The target is an AraC family transcriptional regulator from Anaerolineae.

Target sequence: MAYTCDLVERPTQPTLSIRTSSAVQDLPDVLGQSYGAISQYLAVLGESPAGAPFVGYYNMDMQDLDIEIGFPVSKELSGKGNIQTSEIQGGKFAATLHIGSYGEIESAYDALSRWMNENGHDSIGVSYEIYLNDPTRVQPNELQTKILFPLK

Starting binder sequence: MEISKEEYKEGIKEAAEEMEEEGIKFKYIGSLFYTLQDYLEEYFEERGKDPKGSETVYDFLMNNR

Folding the sequences together gives this model.
Amino acid sequence: MAYTCDLVERPTQPTLSIRTSSAVQDLPDVLGQSYGAISQYLAVLGESPAGAPFVGYYNMDMQDLDIEIGFPVSKELSGKGNIQTSEIQGGKFAATLHIGSYGEIESAYDALSRWMNENGHDSIGVSYEIYLNDPTRVQPNELQTKILFPLK
Amino acid sequence: MEISKEEYKEGIKEAAEEMEEEGIKFKYIGSLFYTLQDYLEEYFEERGKDPKGSETVYDFLMNNR
Repeated sequence: MAYTCDLVERPTQPTLSIRTSSAVQDLPDVLGQSYGAISQYLAVLGESPAGAPFVGYYNMDMQDLDIEIGFPVSKELSGKGNIQTSEIQGGKFAATLHIGSYGEIESAYDALSRWMNENGHDSIGVSYEIYLNDPTRVQPNELQTKILFPLK
Repeated sequence: MEISKEEYKEGIKEAAEEMEEEGIKFKYIGSLFYTLQDYLEEYFEERGKDPKGSETVYDFLMNNR
């Protein structure tokens, strides 16, 4: 699979998110519960997401993954409970788009890592995945997952 | 015949523990999921199950959220 990798600069993106830990085997439950809670809270506020849902991965400890689960919003919104006012901090990112099933996504990370190395870019050690289309509305080979590595 | 959600979770947990015991480290989450898939496939093969007709680890994680 061929990937186009880019250096992009993005403004700070307001979000509502839950920052939590999870063992890798618990991710489906943790993600599902978190997206559900944020969606319900947005509905209570009379708001809609400003874009696609995301996950931020802050470490690689399979028994204690440090993750951020959220939705972009069009303006800063107050949190509630474990739902926090948050942001994807603006700045420079290495970015690529994976088109295809989630199970093939490792090649996108390899391409992006290789591209960063070849171009002298350093990640701060966080990766974001943005799920651009609805898996219930498209075929697996049409899924679009954007990968962003914040730089420096 | 199908691998249940509970069997998948237990398999992922066991695979991850084995990877940790072997000292395997990852630079990116995608590499973690890819390697976990290899260990999980072996885990199920040893139990007489065919993981190739099942979701990948990453698909399981994303489709069951």

All structures and binding changes described here are predictions from a computational model, not experimental observations.

The first step evaluates Glu17 to Pro with Asn64 to Arg. This binder is predicted to bind more weakly than the starting design, which remains the reference. Position 17, in helix 1, only grazes target Gln63 either way, but proline tends to disrupt a helix. In helix 3, Asn64 rests on target Pro28, whereas arginine reaches Pro135 and hydrogen-bonds to its backbone. Binder Arg65 also loses target Leu31 and Tyr131. Either replacement could be responsible.

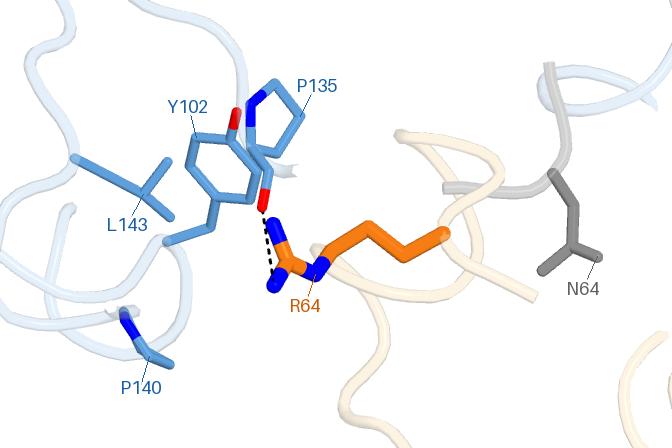
Asn64 to Arg near target Tyr102, Pro135, Pro140 and Leu143, with the old binder laid onto the new pose (old side chain gray, new one orange, target residues blue). Dashes in these pictures mark polar contacts in a single prediction; only those that persist from model to model count as bonds in the text.

Carrying Leu32 to Met, the binder is expected to bind much like the reference, which stays. This helix 2 position keeps its contact with target Met62 and adds Leu65, while small contacts come and go elsewhere. One flexible hydrophobic side chain apparently substitutes well for another.

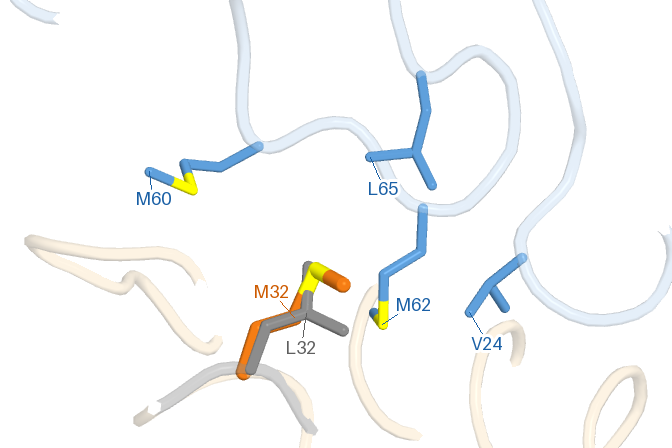
Leu32 to Met among target Val24, Met60, Met62 and Leu65.

If the binder undergoes Phe26 to Tyr, its complex is predicted to form less readily. From the loop before helix 2, phenylalanine lies against target Met60 and Met62. Tyrosine only brushes Met60, and binder Ile29 loses that methionine too. The added hydroxyl probably suits this greasy patch poorly.

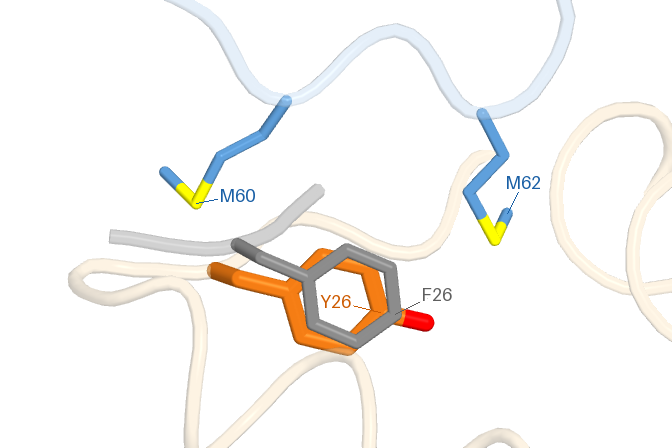
Phe26 to Tyr beside target Met60 and Met62.

The computed result for Lys13 to Arg with Leu32 to His is a large loss. Position 13, in helix 1, stays against target Gln25. His32 touches target Met60 and Met62, but binder Phe26 loses Met62. A polar ring among methionines is the likelier culprit, although the pairing leaves this unproven.

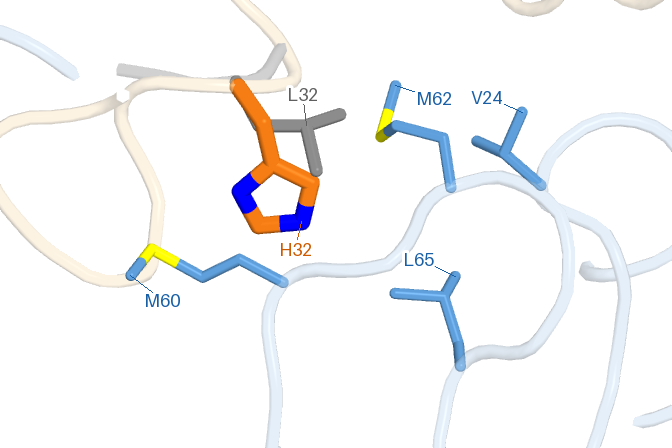
Leu32 to His among target Val24, Met60, Met62 and Leu65.

The next step pairs Glu17 to Ser with Leu32 to Phe, and modelled binding is weaker than the reference's. Position 17 remains marginal. Phe32 keeps target Met62 and adds Val24, yet binder Ile12 loses Val24, and Ala16 and Met19 lose Met62. The bulky ring may push helix 1 off the target, though serine could also weaken that helix.

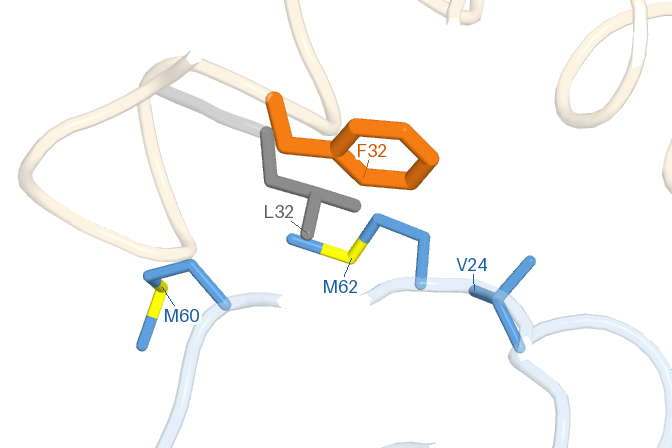
Leu32 to Phe with target Val24, Met60 and Met62.

With Glu20 to Phe and Ile29 to Val, the binder is predicted to bind about as well as the reference, which is retained. Removing Glu20 from helix 1 ends an unfavorable approach to target Asp61 but sacrifices a hydrogen bond to Gln63, effects that may cancel. In helix 2, valine preserves isoleucine's contacts with target Tyr57, Met60 and Tyr109.

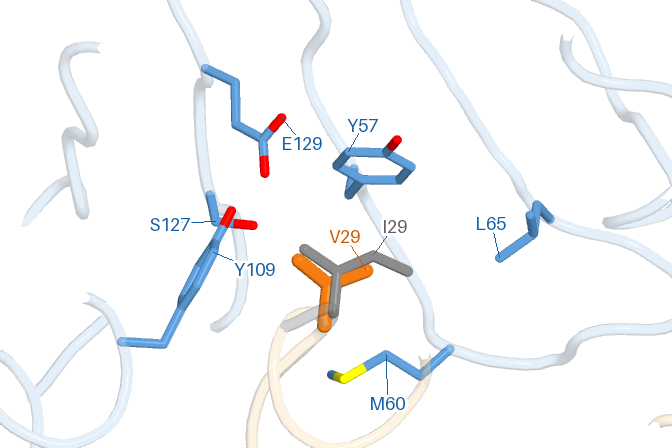
Ile29 to Val, surrounded by target Tyr57, Met60, Leu65, Tyr109, Ser127 and Glu129.

Given Tyr34 to Lys and Leu61 to Ile, the complex is expected to form more readily, and this design becomes the reference. Both positions keep their partners: target Glu106 for position 34 in helix 2, and Leu27 and Pro28 for position 61 in helix 3. Binder Tyr58 gains hydrogen bonds to target Tyr57 and Tyr131. Lysine may complement the acidic Glu106, although no salt bridge appears, and isoleucine may seat helix 3 differently. Neither replacement can be credited alone.

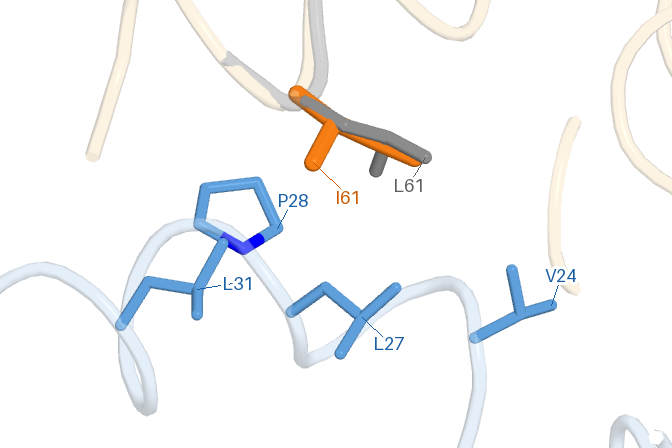
Leu61 to Ile with target Val24, Leu27, Pro28 and Leu31.

The prediction for Glu17 to Lys is essentially no change, so the reference stands. Either side chain merely skims target Gln63. That even a charge reversal is tolerated suggests this position contributes little to the interface.

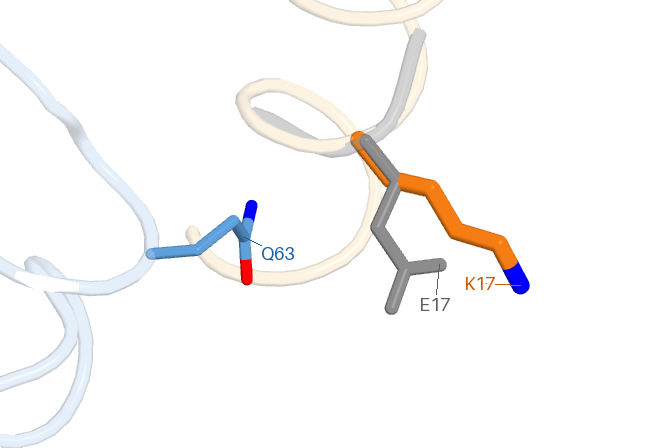
Glu17 to Lys near target Gln63.

Another step combines Phe26 to Lys with Leu36 to Lys. This binder is predicted to bind far more weakly than the reference, and the model cannot place it reliably. In the reference, Phe26 covers target Met62, and Leu36 in helix 2 covers Val24. Putting charges against these nonpolar surfaces is probably costly, but the individual effects cannot be separated.

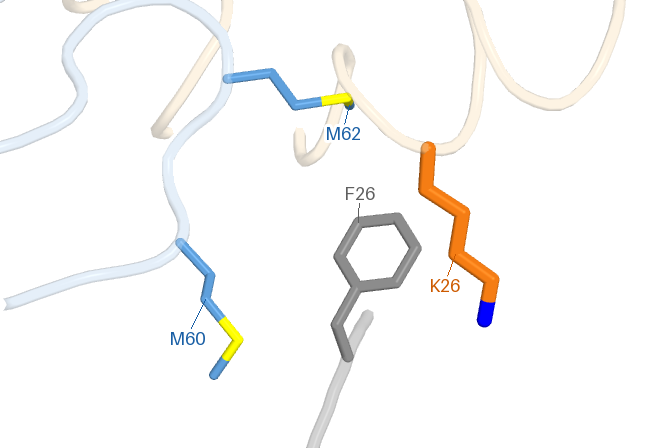
Phe26 to Lys near target Met60 and Met62, with the variant laid onto the earlier design's pose.

Carrying Thr56 to Ser and Asp59 to Met, the binder is expected to bind worse than the reference. Thr56, in the loop before helix 3, touches target Gly103. Asp59, within that helix, lies against target Tyr102 and hydrogen-bonds to the backbone of Tyr102 and Gly103. Neither new residue holds a steady contact, and binder Tyr58 loses target Tyr57 and Glu129. Methionine cannot reproduce the carboxylate's hydrogen bonds, which plausibly explains part of the loss.

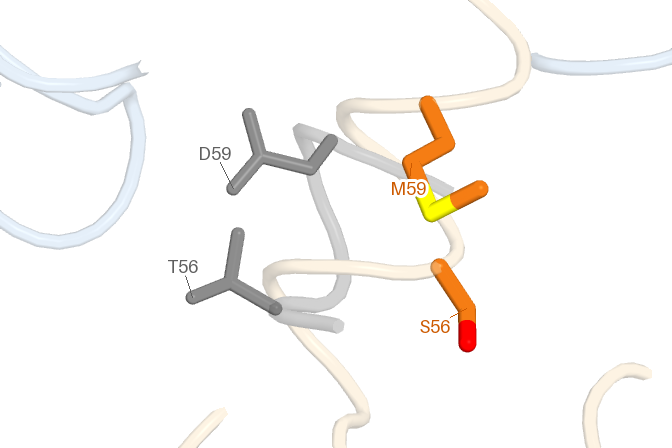
Asp59 to Met and Thr56 to Ser, with the old binder laid onto the new pose and no target residue close enough to draw.

If the binder undergoes Gly30 to Gln, its complex is predicted to form far less readily, and no trustworthy pose emerges. Gly30, in helix 2, makes only faint contact with target Glu106 and Tyr109. Its value may lie in having no side chain, which lets the helix approach closely. A position with little contact is not necessarily free to change.

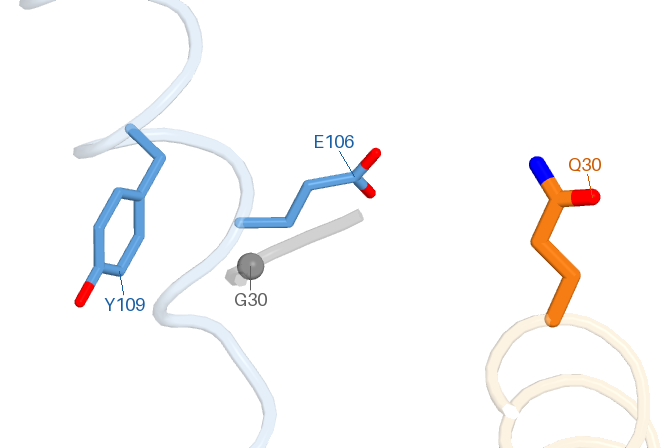
Gly30 to Gln near target Glu106 and Tyr109, with the variant laid onto the earlier design's pose.

For Phe26 to Tyr with Gly30 to Ala, the computed outcome is a large loss, and the binder's placement is again uncertain. Tyr26 was already unfavorable by itself in the starting design. The steeper fall here suggests that even a methyl group crowds target Glu106 and Tyr109, though alanine is not tested alone.

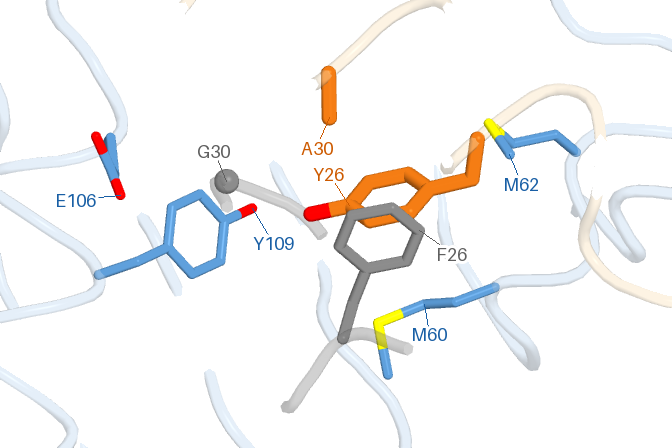
Phe26 to Tyr and Gly30 to Ala near target Met60, Met62, Glu106 and Tyr109, with the variant laid onto the earlier design's pose.

The following step evaluates Tyr28 to Asn. This binder is predicted to bind more strongly and becomes the reference. In the loop before helix 2, tyrosine lies against target Tyr109, Asp110 and Ser113, hydrogen-bonding to Asp110. Asparagine gives up Ser113 but keeps the Tyr109 contact and the hydrogen bond, while binder Lys27 gains a salt bridge to Asp110. The smaller residue may let the loop settle into this charge pairing, even though binder Tyr58 loses its hydrogen bond to target Tyr131.

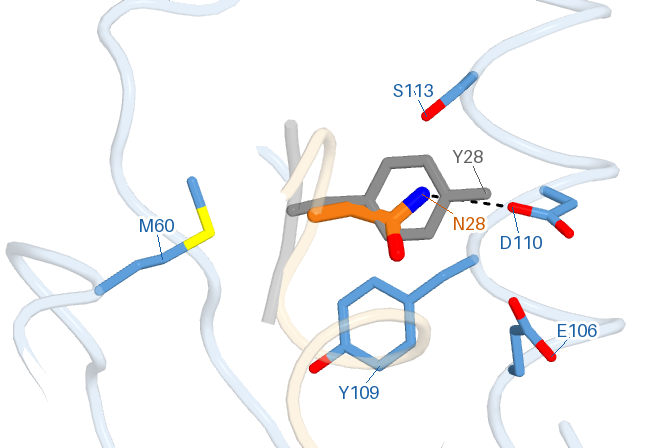
Tyr28 to Asn with target Met60, Glu106, Tyr109, Asp110 and Ser113.

With Asn64 to Arg alone, the binder is expected to bind worse than the reference. Asparagine here only brushes target Pro28, and arginine finds no steady partner. Helix 1 gains salt bridges to target Asp26 and Asp29, but binder Phe26, Phe33 and Tyr58 lose contacts with target Met60, Val24 and Tyr57, respectively. The local contacts do not explain the loss, but this replacement may also have contributed to the first step's result.

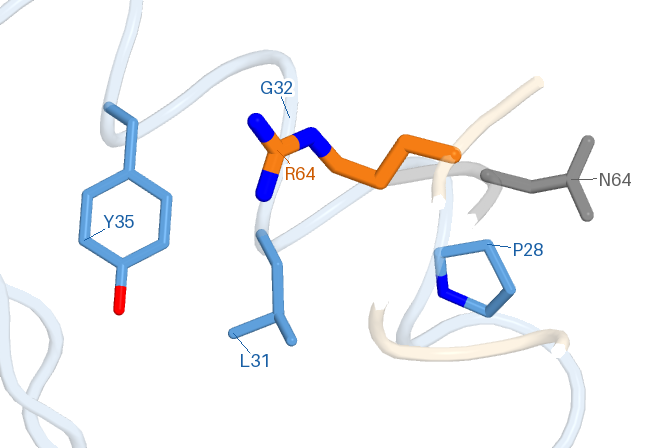
Asn64 to Arg near target Pro28, Leu31, Gly32 and Tyr35.

With Tyr58 to Arg and Asp59 to Glu, the complex is predicted to form about as readily, leaving the reference in place. Arg58 keeps tyrosine's packing against target Tyr102 and Ile105, and trades hydrogen bonds to Tyr57 and Glu129 for salt bridges to Glu106 and Glu129. Glu59 touches target Tyr102 and Gly103 but lacks aspartate's backbone hydrogen bonds. The gains and losses may offset one another.

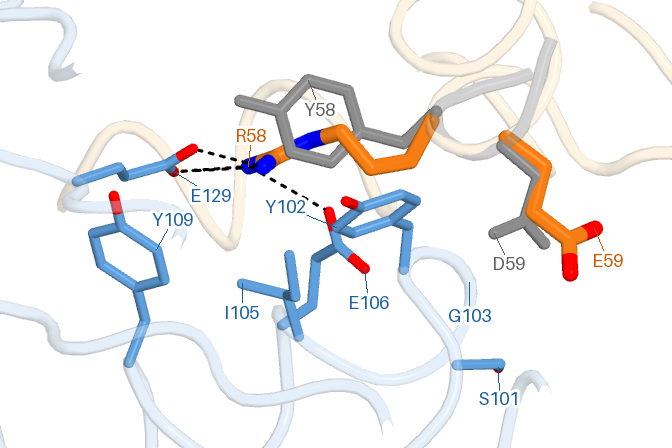
Tyr58 to Arg and Asp59 to Glu among target Ser101, Tyr102, Gly103, Ile105, Glu106, Tyr109 and Glu129.

The modelled effect of Ile29 to Tyr with Asp59 to His is a large loss. Tyr29 keeps target Tyr57 and Tyr109 but loses Met60, as does binder Phe26. His59 only grazes target Tyr102 and Leu143, forfeiting the backbone hydrogen bonds. An oversized ring in a snug hydrophobic site and a lost polar anchor could both contribute.

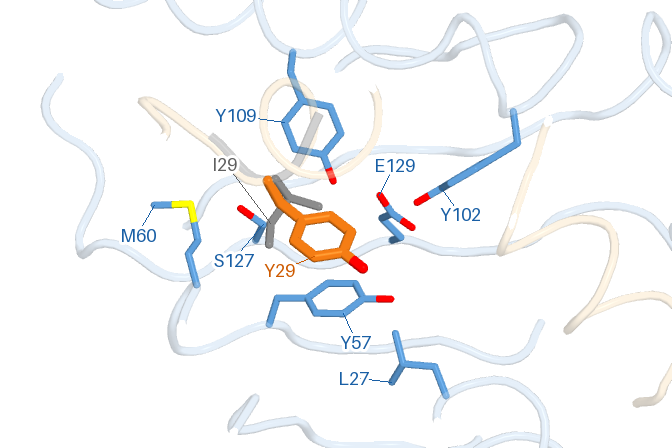
Ile29 to Tyr among target Leu27, Tyr57, Met60, Tyr102, Tyr109, Ser127 and Glu129.

The best design overall carries Tyr28 to Asn, Tyr34 to Lys and Leu61 to Ile. It is predicted to bind far better than the starting design, with a confidently modelled interface.

Final binder sequence: MEISKEEYKEGIKEAAEEMEEEGIKFKNIGSLFKTLQDYLEEYFEERGKDPKGSETVYDFIMNNR

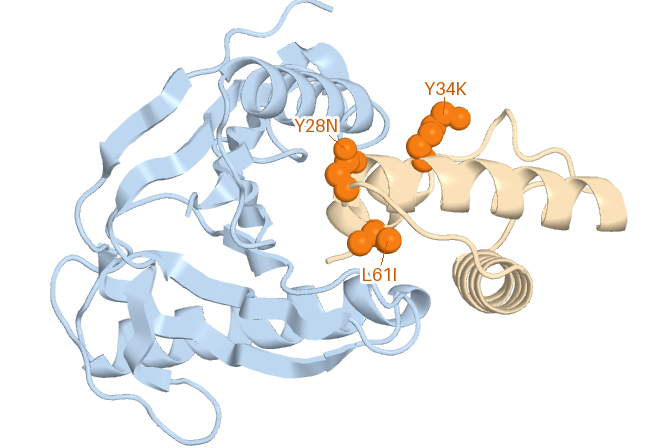
The whole final complex, with the target pale blue, the binder pale orange and the side chains that differ from the start as orange spheres.

Against this target, the predictions favor a closely fitted hydrophobic center. Binder Phe26, Ile29 and Leu32 cover the patch formed by target Tyr57, Met60, Met62 and Tyr109, while Phe33, Leu36 and Ile61 cover Val24, Leu27 and Pro28. Position 26 does best as phenylalanine, and positions 29 and 32 suit aliphatic side chains, with valine and methionine tolerated, respectively. Position 30 appears to need glycine.

Around this center, the predictions favor polar residues matched to the target's acidic groups and exposed backbone. These are binder Asn28 and Lys27 at target Asp110, and Asp59 at the backbone of target Tyr102 and Gly103. Binder Lys34 near target Glu106 is supported only together with Ile61. Binder Tyr58 packs against target Tyr102 and Ile105 while bonding to Glu129, and arginine can serve there when paired with Glu59.

The predictions argue against tyrosine at binder position 26, glutamine at 30 and arginine at 64. Less directly, because these come from paired replacements, they disfavor lysine at 26 or 36, rings at 29 or 32, alanine at 30, and methionine or histidine at 59.